# Reshaping a nanobody against a Peribacillus DUF1659 protein

The target was a DUF1659 domain-containing protein from Peribacillus: MANQTLITSSLQYSVQAGLNDKNEPIFKKKTLPNVKPAATPDQLQQTAQALAGLGKFPLADVTREDVQSINA

The starting nanobody, numbered sequentially rather than by an antibody scheme, was: QVQLQESGGGLVEAGGSLRLSCLGSGLNDRTGARGWFRQAPGKEREFVASIIWAFDDINYADSVKGRFTISRDNAKNTVYLQMSSLKPEDTAVYYCAGLDRNLRAVWGQGTQVTVSS

Predicted starting complex, target first:
């Protein structure tokens, strides 16, 4: 009987660092490792907003990356 | 309890240097972030520099690049802003900001920097 085990969880967010020569947005990605498995979407969004708010550029995207083991 | 205390402000001649200090306690050590902001009379508070040491992220406002350096002393829970080649337009109250354990912004009381011509 197979099961699933969380290995790692990371919060990723991007900030918009202006426009390039073609007037297209430049995004810079930031990764905060080892987020709590029980973190809610609201908590993850708040974390990204807080970190971006202390920085130079406005927050753009927020994502969560999980790596899980699928065990037999 | 989170506490931020700025120091090192004062009156300095144009072209001079100052080092501001931001001593913090009770901050979110995991995300670890400090920012410097400034506000001149009649103007909006503006970003100056930031450091997020969880991923070695340092940024400066364009107006201070090459003149200001942000750094951190982990052993003393202190972030510094080394200001060089100061100009009268750098005159402002400088605020340190950080994050508490609930990821809310915490601000110091500010330190006045006055650059005379």

All structures and binding outcomes here were predicted by computation, not measured.

## The CDRs along target K30–N34 and T47–G55

Round 1 tried A97Y in the binder's CDR3, which seemed to hurt predicted binding. The alanine had only grazed target L54, and with tyrosine the binder could not be placed reliably. The ring may have been too large for the space.

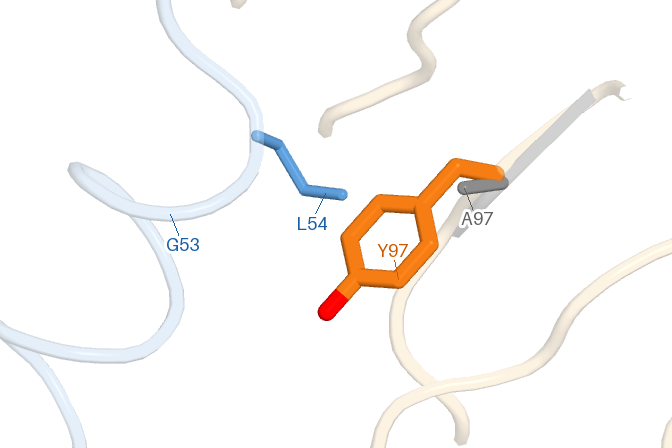
A97Y is overlaid on the earlier pose near target G53 and L54, with the old side chain gray, the new one orange and target residues blue. Each close-up shows one of several predicted models, with close polar atoms joined by dashes; the description keeps to bonds found in a majority of the models.

Round 2 paired R30I and A33F in CDR1, and modelled target engagement fell relative to the starting design. Binder R30 had rested against target L32 and N34 and hydrogen-bonded to the backbone of P33 and N34, while binder A33 had brushed target L51 and L54. No dependable complex emerged, so lost hydrogen bonds and added bulk both remained possible causes.

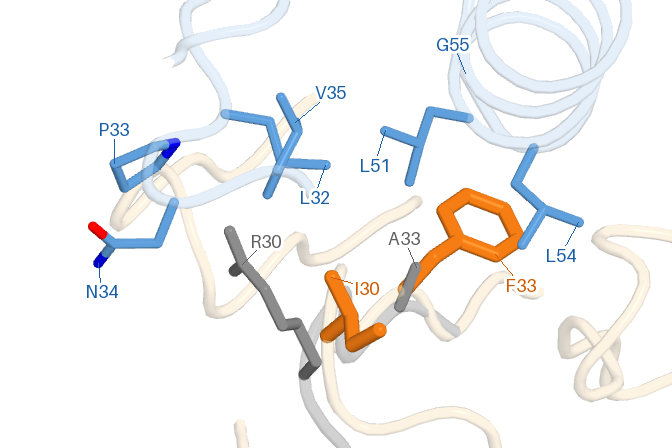
R30I and A33F are overlaid on the earlier pose near target L32, P33, N34, L51 and L54.

Round 3 made D57S in CDR2. All told, this variant was predicted to bind more weakly than the start. The aspartate had lain against target K30 and formed a salt bridge with it. Neutral serine cannot supply that charge pairing, which may be why the binder's placement became uncertain.

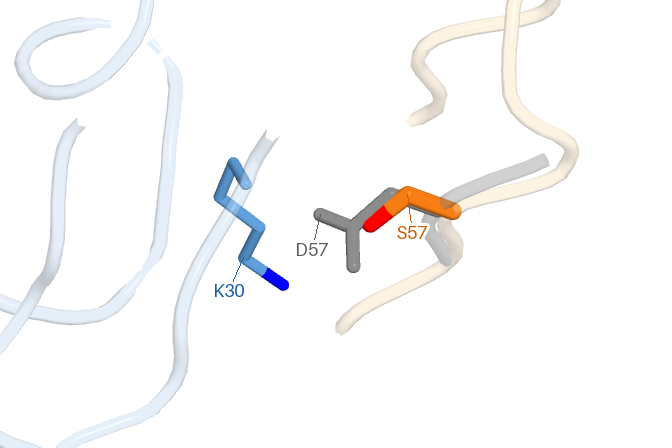
D57S is overlaid on the earlier pose beside target K30.

With R30S alone in round 4, computed binding came out weaker than for the start. There was no trustworthy structure to inspect, but serine was probably too short to reproduce arginine's hydrogen bonds to the target backbone at P33 and N34.

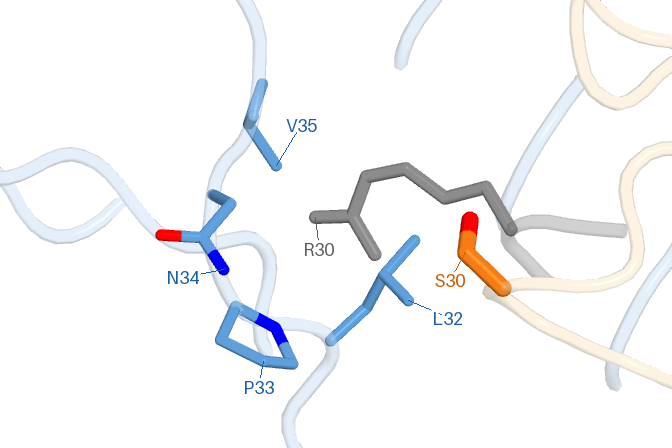
R30S is shown with target L32, P33, N34 and V35.

Round 5 swapped in I52Y in CDR2 and L103Y in CDR3, and the nanobody ended up a far stronger predicted binder. Binder I52 had only skimmed target Y13 and L51. Tyrosine settled against target L51, L54 and G55 and hydrogen-bonded to the backbone of L51 and G55. That chemistry suits the end of a helix, where a ring can cover leucines while a hydroxyl reaches exposed backbone.

Binder Y103 kept the leucine's contact with target T47 and added L32. Meanwhile, binder R30 and F55 lost their packing against target L32, and binder D57 held target K30 by the salt bridge alone. The gain could not be divided between the two tyrosines, and both were carried forward in the best design so far.

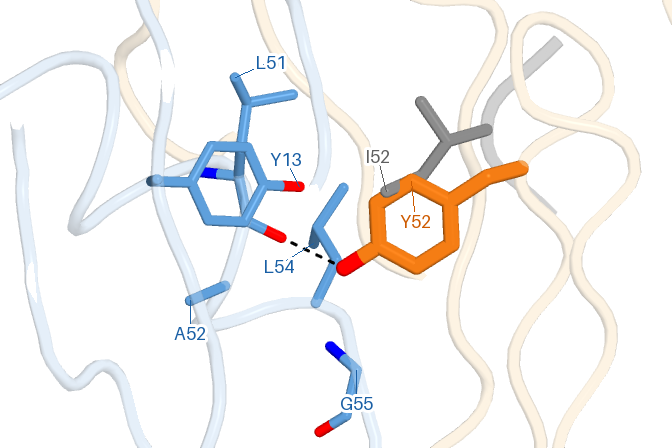
I52Y is shown with target Y13, L51, L54 and G55.

## CDR2 and target K30

Round 6 repeated D57S on this new background, and the binder was expected to bind far less avidly than the best design so far. Removing the charge opposite target K30 again left no reliable complex. The same single substitution had now cost predicted binding in two backgrounds, suggesting that the salt bridge mattered.

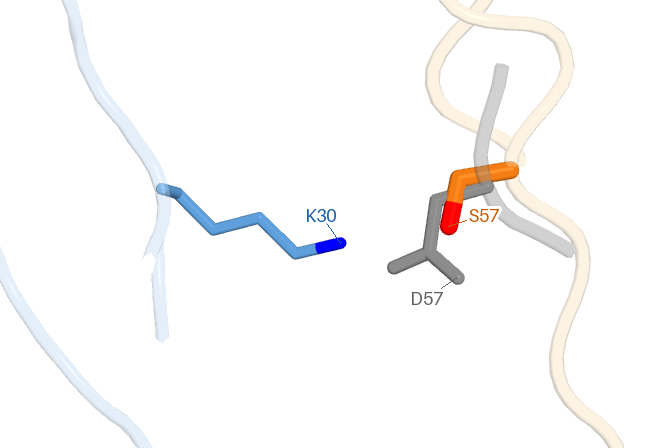
D57S is superimposed on the earlier pose next to target K30.

Round 7 combined F55N, D57Y, N59D and Y103S, which seemed to hurt predicted binding badly. Binder F55 had leaned on target K30 and T31, binder N59 on target K56, and binder Y103 on target L32 and T47. The variant gave up those aromatic rings along with the D57 charge, and its position on the target was unresolved. No single substitution could be blamed.

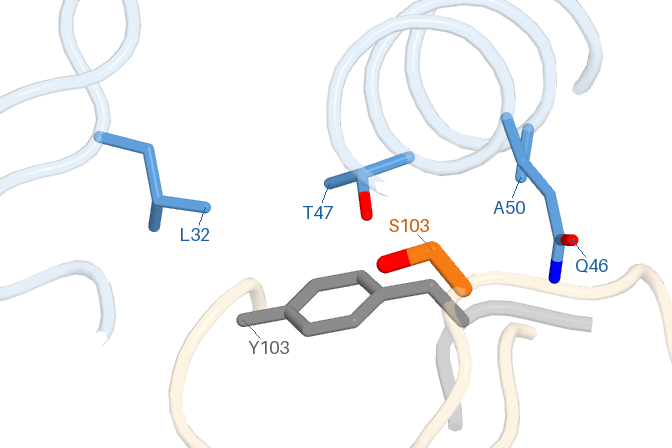
Y103S is overlaid on the earlier pose near target L32, Q46, T47 and A50.

Round 8 introduced Y52E and Y103W, and modelled engagement dropped below that of the best design so far. Binder E52 formed a salt bridge with target K30 in place of tyrosine's packing and hydrogen bonds at the helix end. Binder W103 retained target L32 and T47 and reached L51, while binder R30 regained packing against target N34. The new contacts plausibly failed to make up for losing Y52, although neither substitution was tested alone.

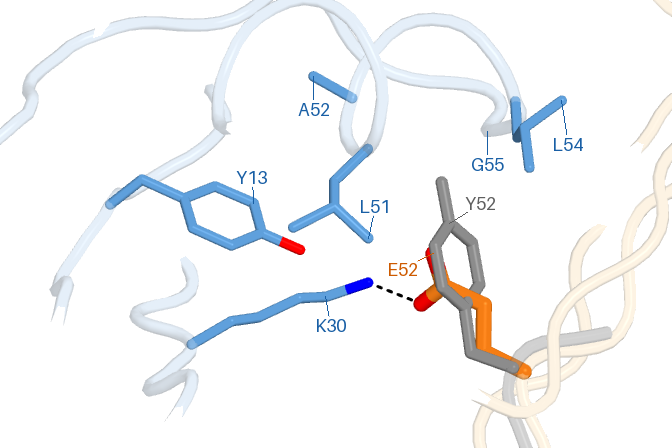
Y52E is shown with target Y13, K30, L51, L54 and G55.

## Around the target helix and the K56 loop

Round 9 brought together R30I and G35S in CDR1 with Y103S and R104I in CDR3. Overall, the variant was predicted to bind far more weakly than the best design so far. Both serines made hydrogen bonds and close contacts, binder S35 at target L54 and binder S103 at target T47.

Neither isoleucine kept a lasting contact, however, whereas binder R30 had bonded to the target backbone and binder R104 had grazed target Q46. The ring against target L32 was also gone. Apparently the new hydrogen bonds were worth less than what was removed.

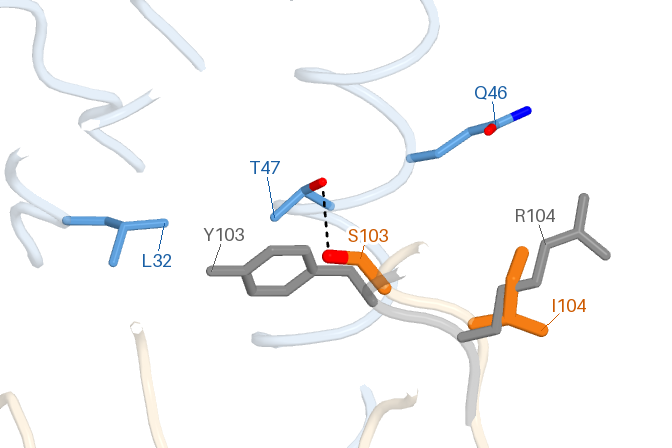
Y103S and R104I are shown with target L32, Q46 and T47.

With N102S in round 10, computed binding came out about equal to that of the best design so far. This CDR3 asparagine had been only marginally in touch with target Q46. Serine made no persistent contact, and binder Y103 picked up target L51. The asparagine side chain seemed dispensable, but the substitution was not adopted in this round.

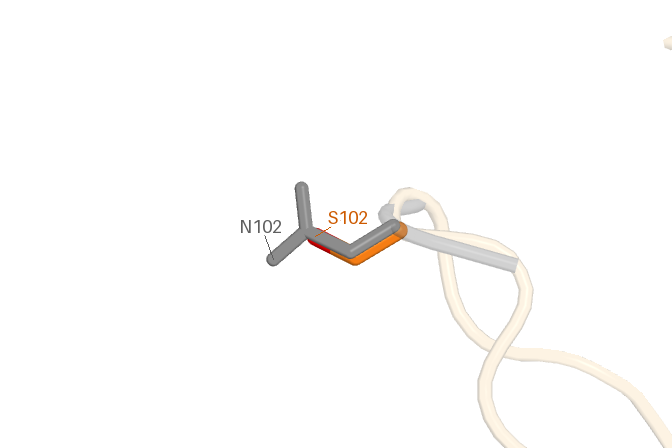
N102S is shown with no target residue close enough to draw.

Round 11 put G98F and R104E into CDR3, leaving a much weaker predicted binder than the best design so far. Binder G98 had lightly touched target L54, as binder R104 had target Q46, and the variant found no convincing placement. Replacing glycine with a bulky ring may have distorted the loop, though the charge reversal could also have contributed.

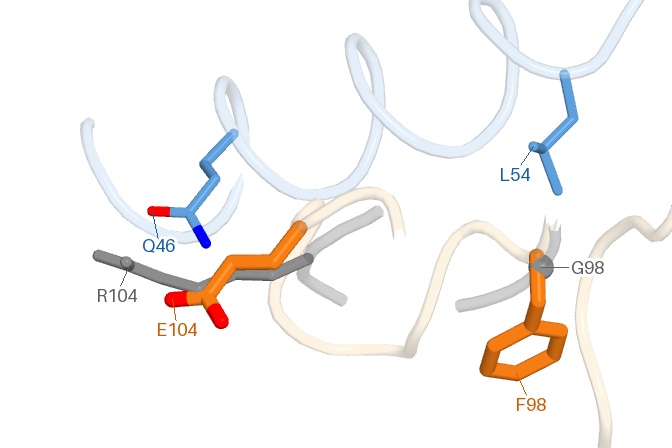
G98F and R104E are overlaid on the earlier pose near target Q46 and L54.

In round 12, the binder with N59W and A97L was expected to bind much less avidly than the best design so far. Binder N59 had sat against target K56, and binder A97 at the edge of target L54. Both replacements were larger, and the modelled complex became unreliable. Crowding would fit this result and the earlier A97Y, but remained an inference.

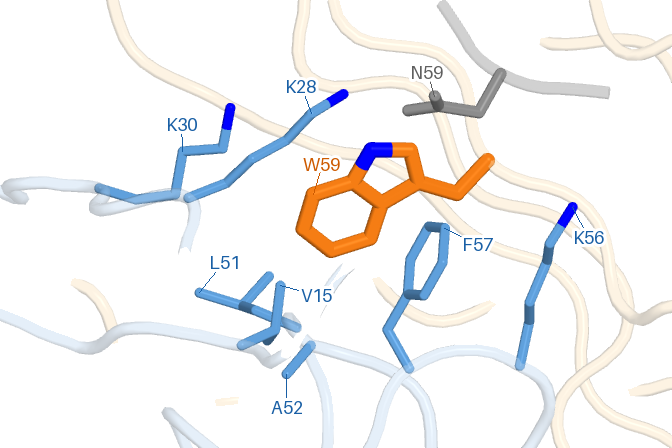
N59W is shown with target residues including K28, K30, K56 and F57.

Round 13 tried R34Y, F55W, L99Y and Y103F, which appeared to damage predicted binding severely. Binder R34 had made no regular target contact, but binder L99 had nestled against A50, L51 and L54 on the target helix, and F55 and Y103 were also in the interface. Without a credible structure, the cause stayed open. Aromatic side chains evidently did not guarantee a good fit.

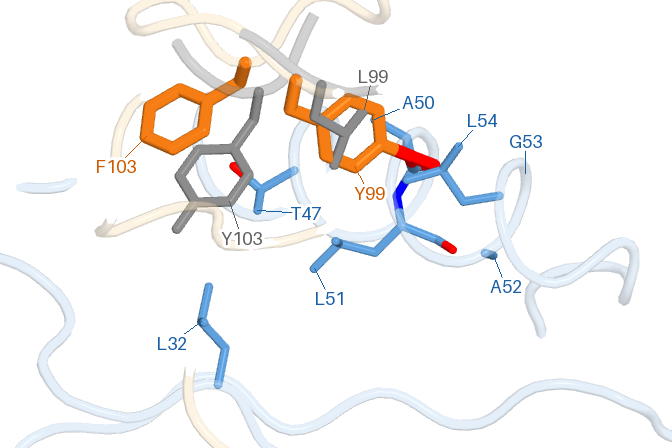
L99Y and Y103F are shown with target L32, T47, A50, L51 and L54.

Round 14 made R30M, T31E, Y52L and N59V, and modelled engagement fell far below that of the best design so far. Methionine and leucine could not supply the side-chain hydrogen bonds of binder R30 and Y52. Glutamate put a charge where binder T31 had met hydrophobic target L51, and valine replaced a neighbour of target K56. Any of these might have mattered, and the binding geometry was too uncertain to tell.

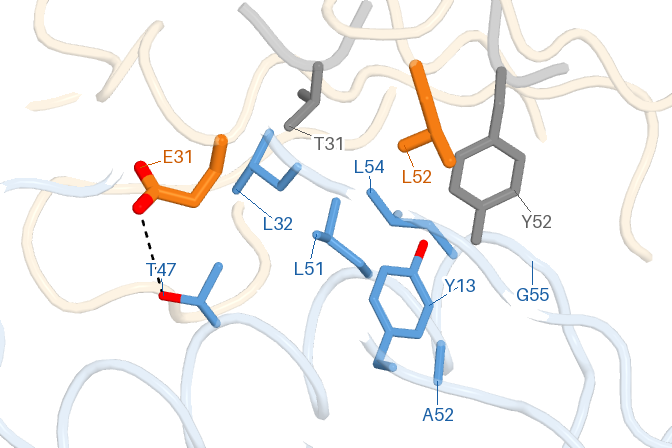
Y52L and T31E are shown with target residues including L32, L51, L54 and G55.

## The rim of the interface

Round 15 combined D29S, A54I, N102S and A105I. Taken together, they were predicted to strengthen binding over the best design so far. In CDR3, A105 had made no sustained contact, but isoleucine reached target A50, G53 and L54, extending the nonpolar cover over the helix. Binder I54 newly brushed target L32, while binder S29 and S102 had no stable target partners. I105 was the likeliest contributor, though it was not isolated, and all four substitutions were carried forward.

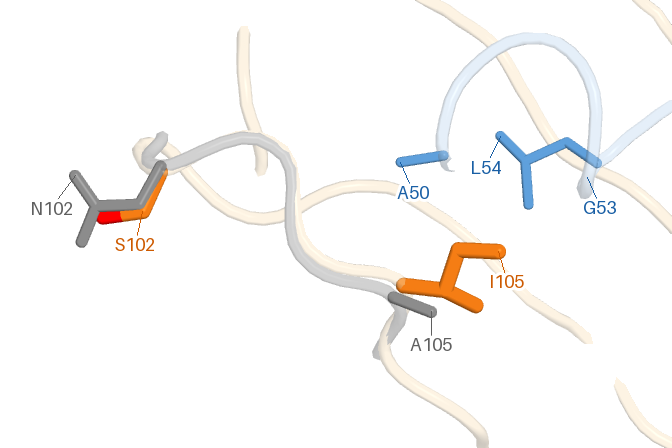
A105I and N102S are shown with target A50, G53 and L54.

With W53E in CDR2 in round 16, computed binding came out stronger than for the best design so far, and the substitution was kept. Neither tryptophan nor glutamate contacted the target consistently, so direct contacts did not explain the gain. Binder Y103 acquired a backbone hydrogen bond to target Q46, perhaps reflecting a small shift in fit.

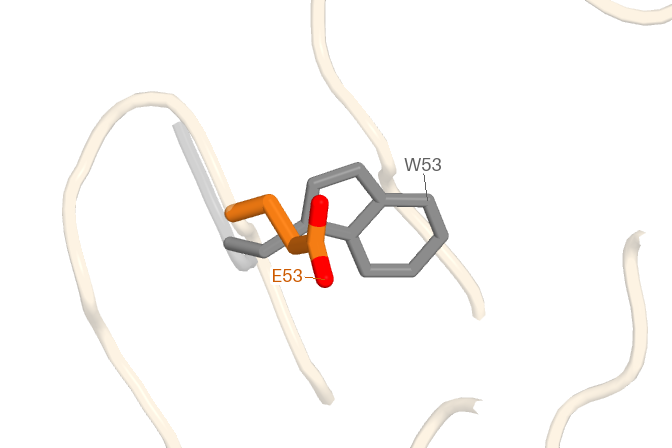
W53E is shown with no target residue near enough to include.

## What this target wants from a binder

The best design overall carried D29S, I52Y, W53E, A54I, N102S, L103Y and A105I. Its interface was modelled with confidence, and it was predicted to bind far better than the start.

Its sequence was: QVQLQESGGGLVEAGGSLRLSCLGSGLNSRTGARGWFRQAPGKEREFVASIYEIFDDINYADSVKGRFTISRDNAKNTVYLQMSSLKPEDTAVYYCAGLDRSYRIVWGQGTQVTVSS

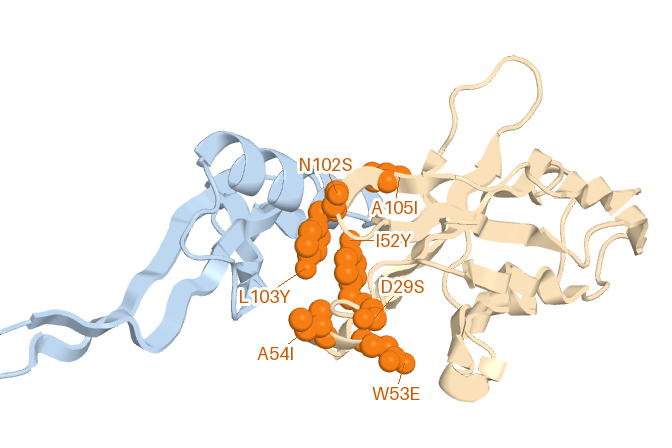
The final complex is shown with the target pale blue, the binder pale orange and side chains that differ from the start as orange spheres.

The predictions favored nonpolar cover over the target helix around A50, L51 and L54, supplied by binder T31, F37, L99 and I105. They also favored a pair of binder tyrosines: Y52, combining packing with hydrogen bonds at the helix end, and Y103, spanning target L32 and T47.

Around that core, single substitutions supported keeping the negative charge of binder D57 opposite target K30, and the long hydrogen-bond donor R30 near the target's P33 backbone. The ring of binder F55 covered target Y13, K30 and T31. Target K56 met binder F47 and N59, the backbone of Y60 and a salt bridge from D62, although none of these was tested individually.

The predictions argued against serine at binder position 30 or 57 and tyrosine at 97. More tentatively, since the changes came in groups, they discouraged extra bulk at 33, 59, 98 or 99, replacing Y52, and shrinking Y103 to serine.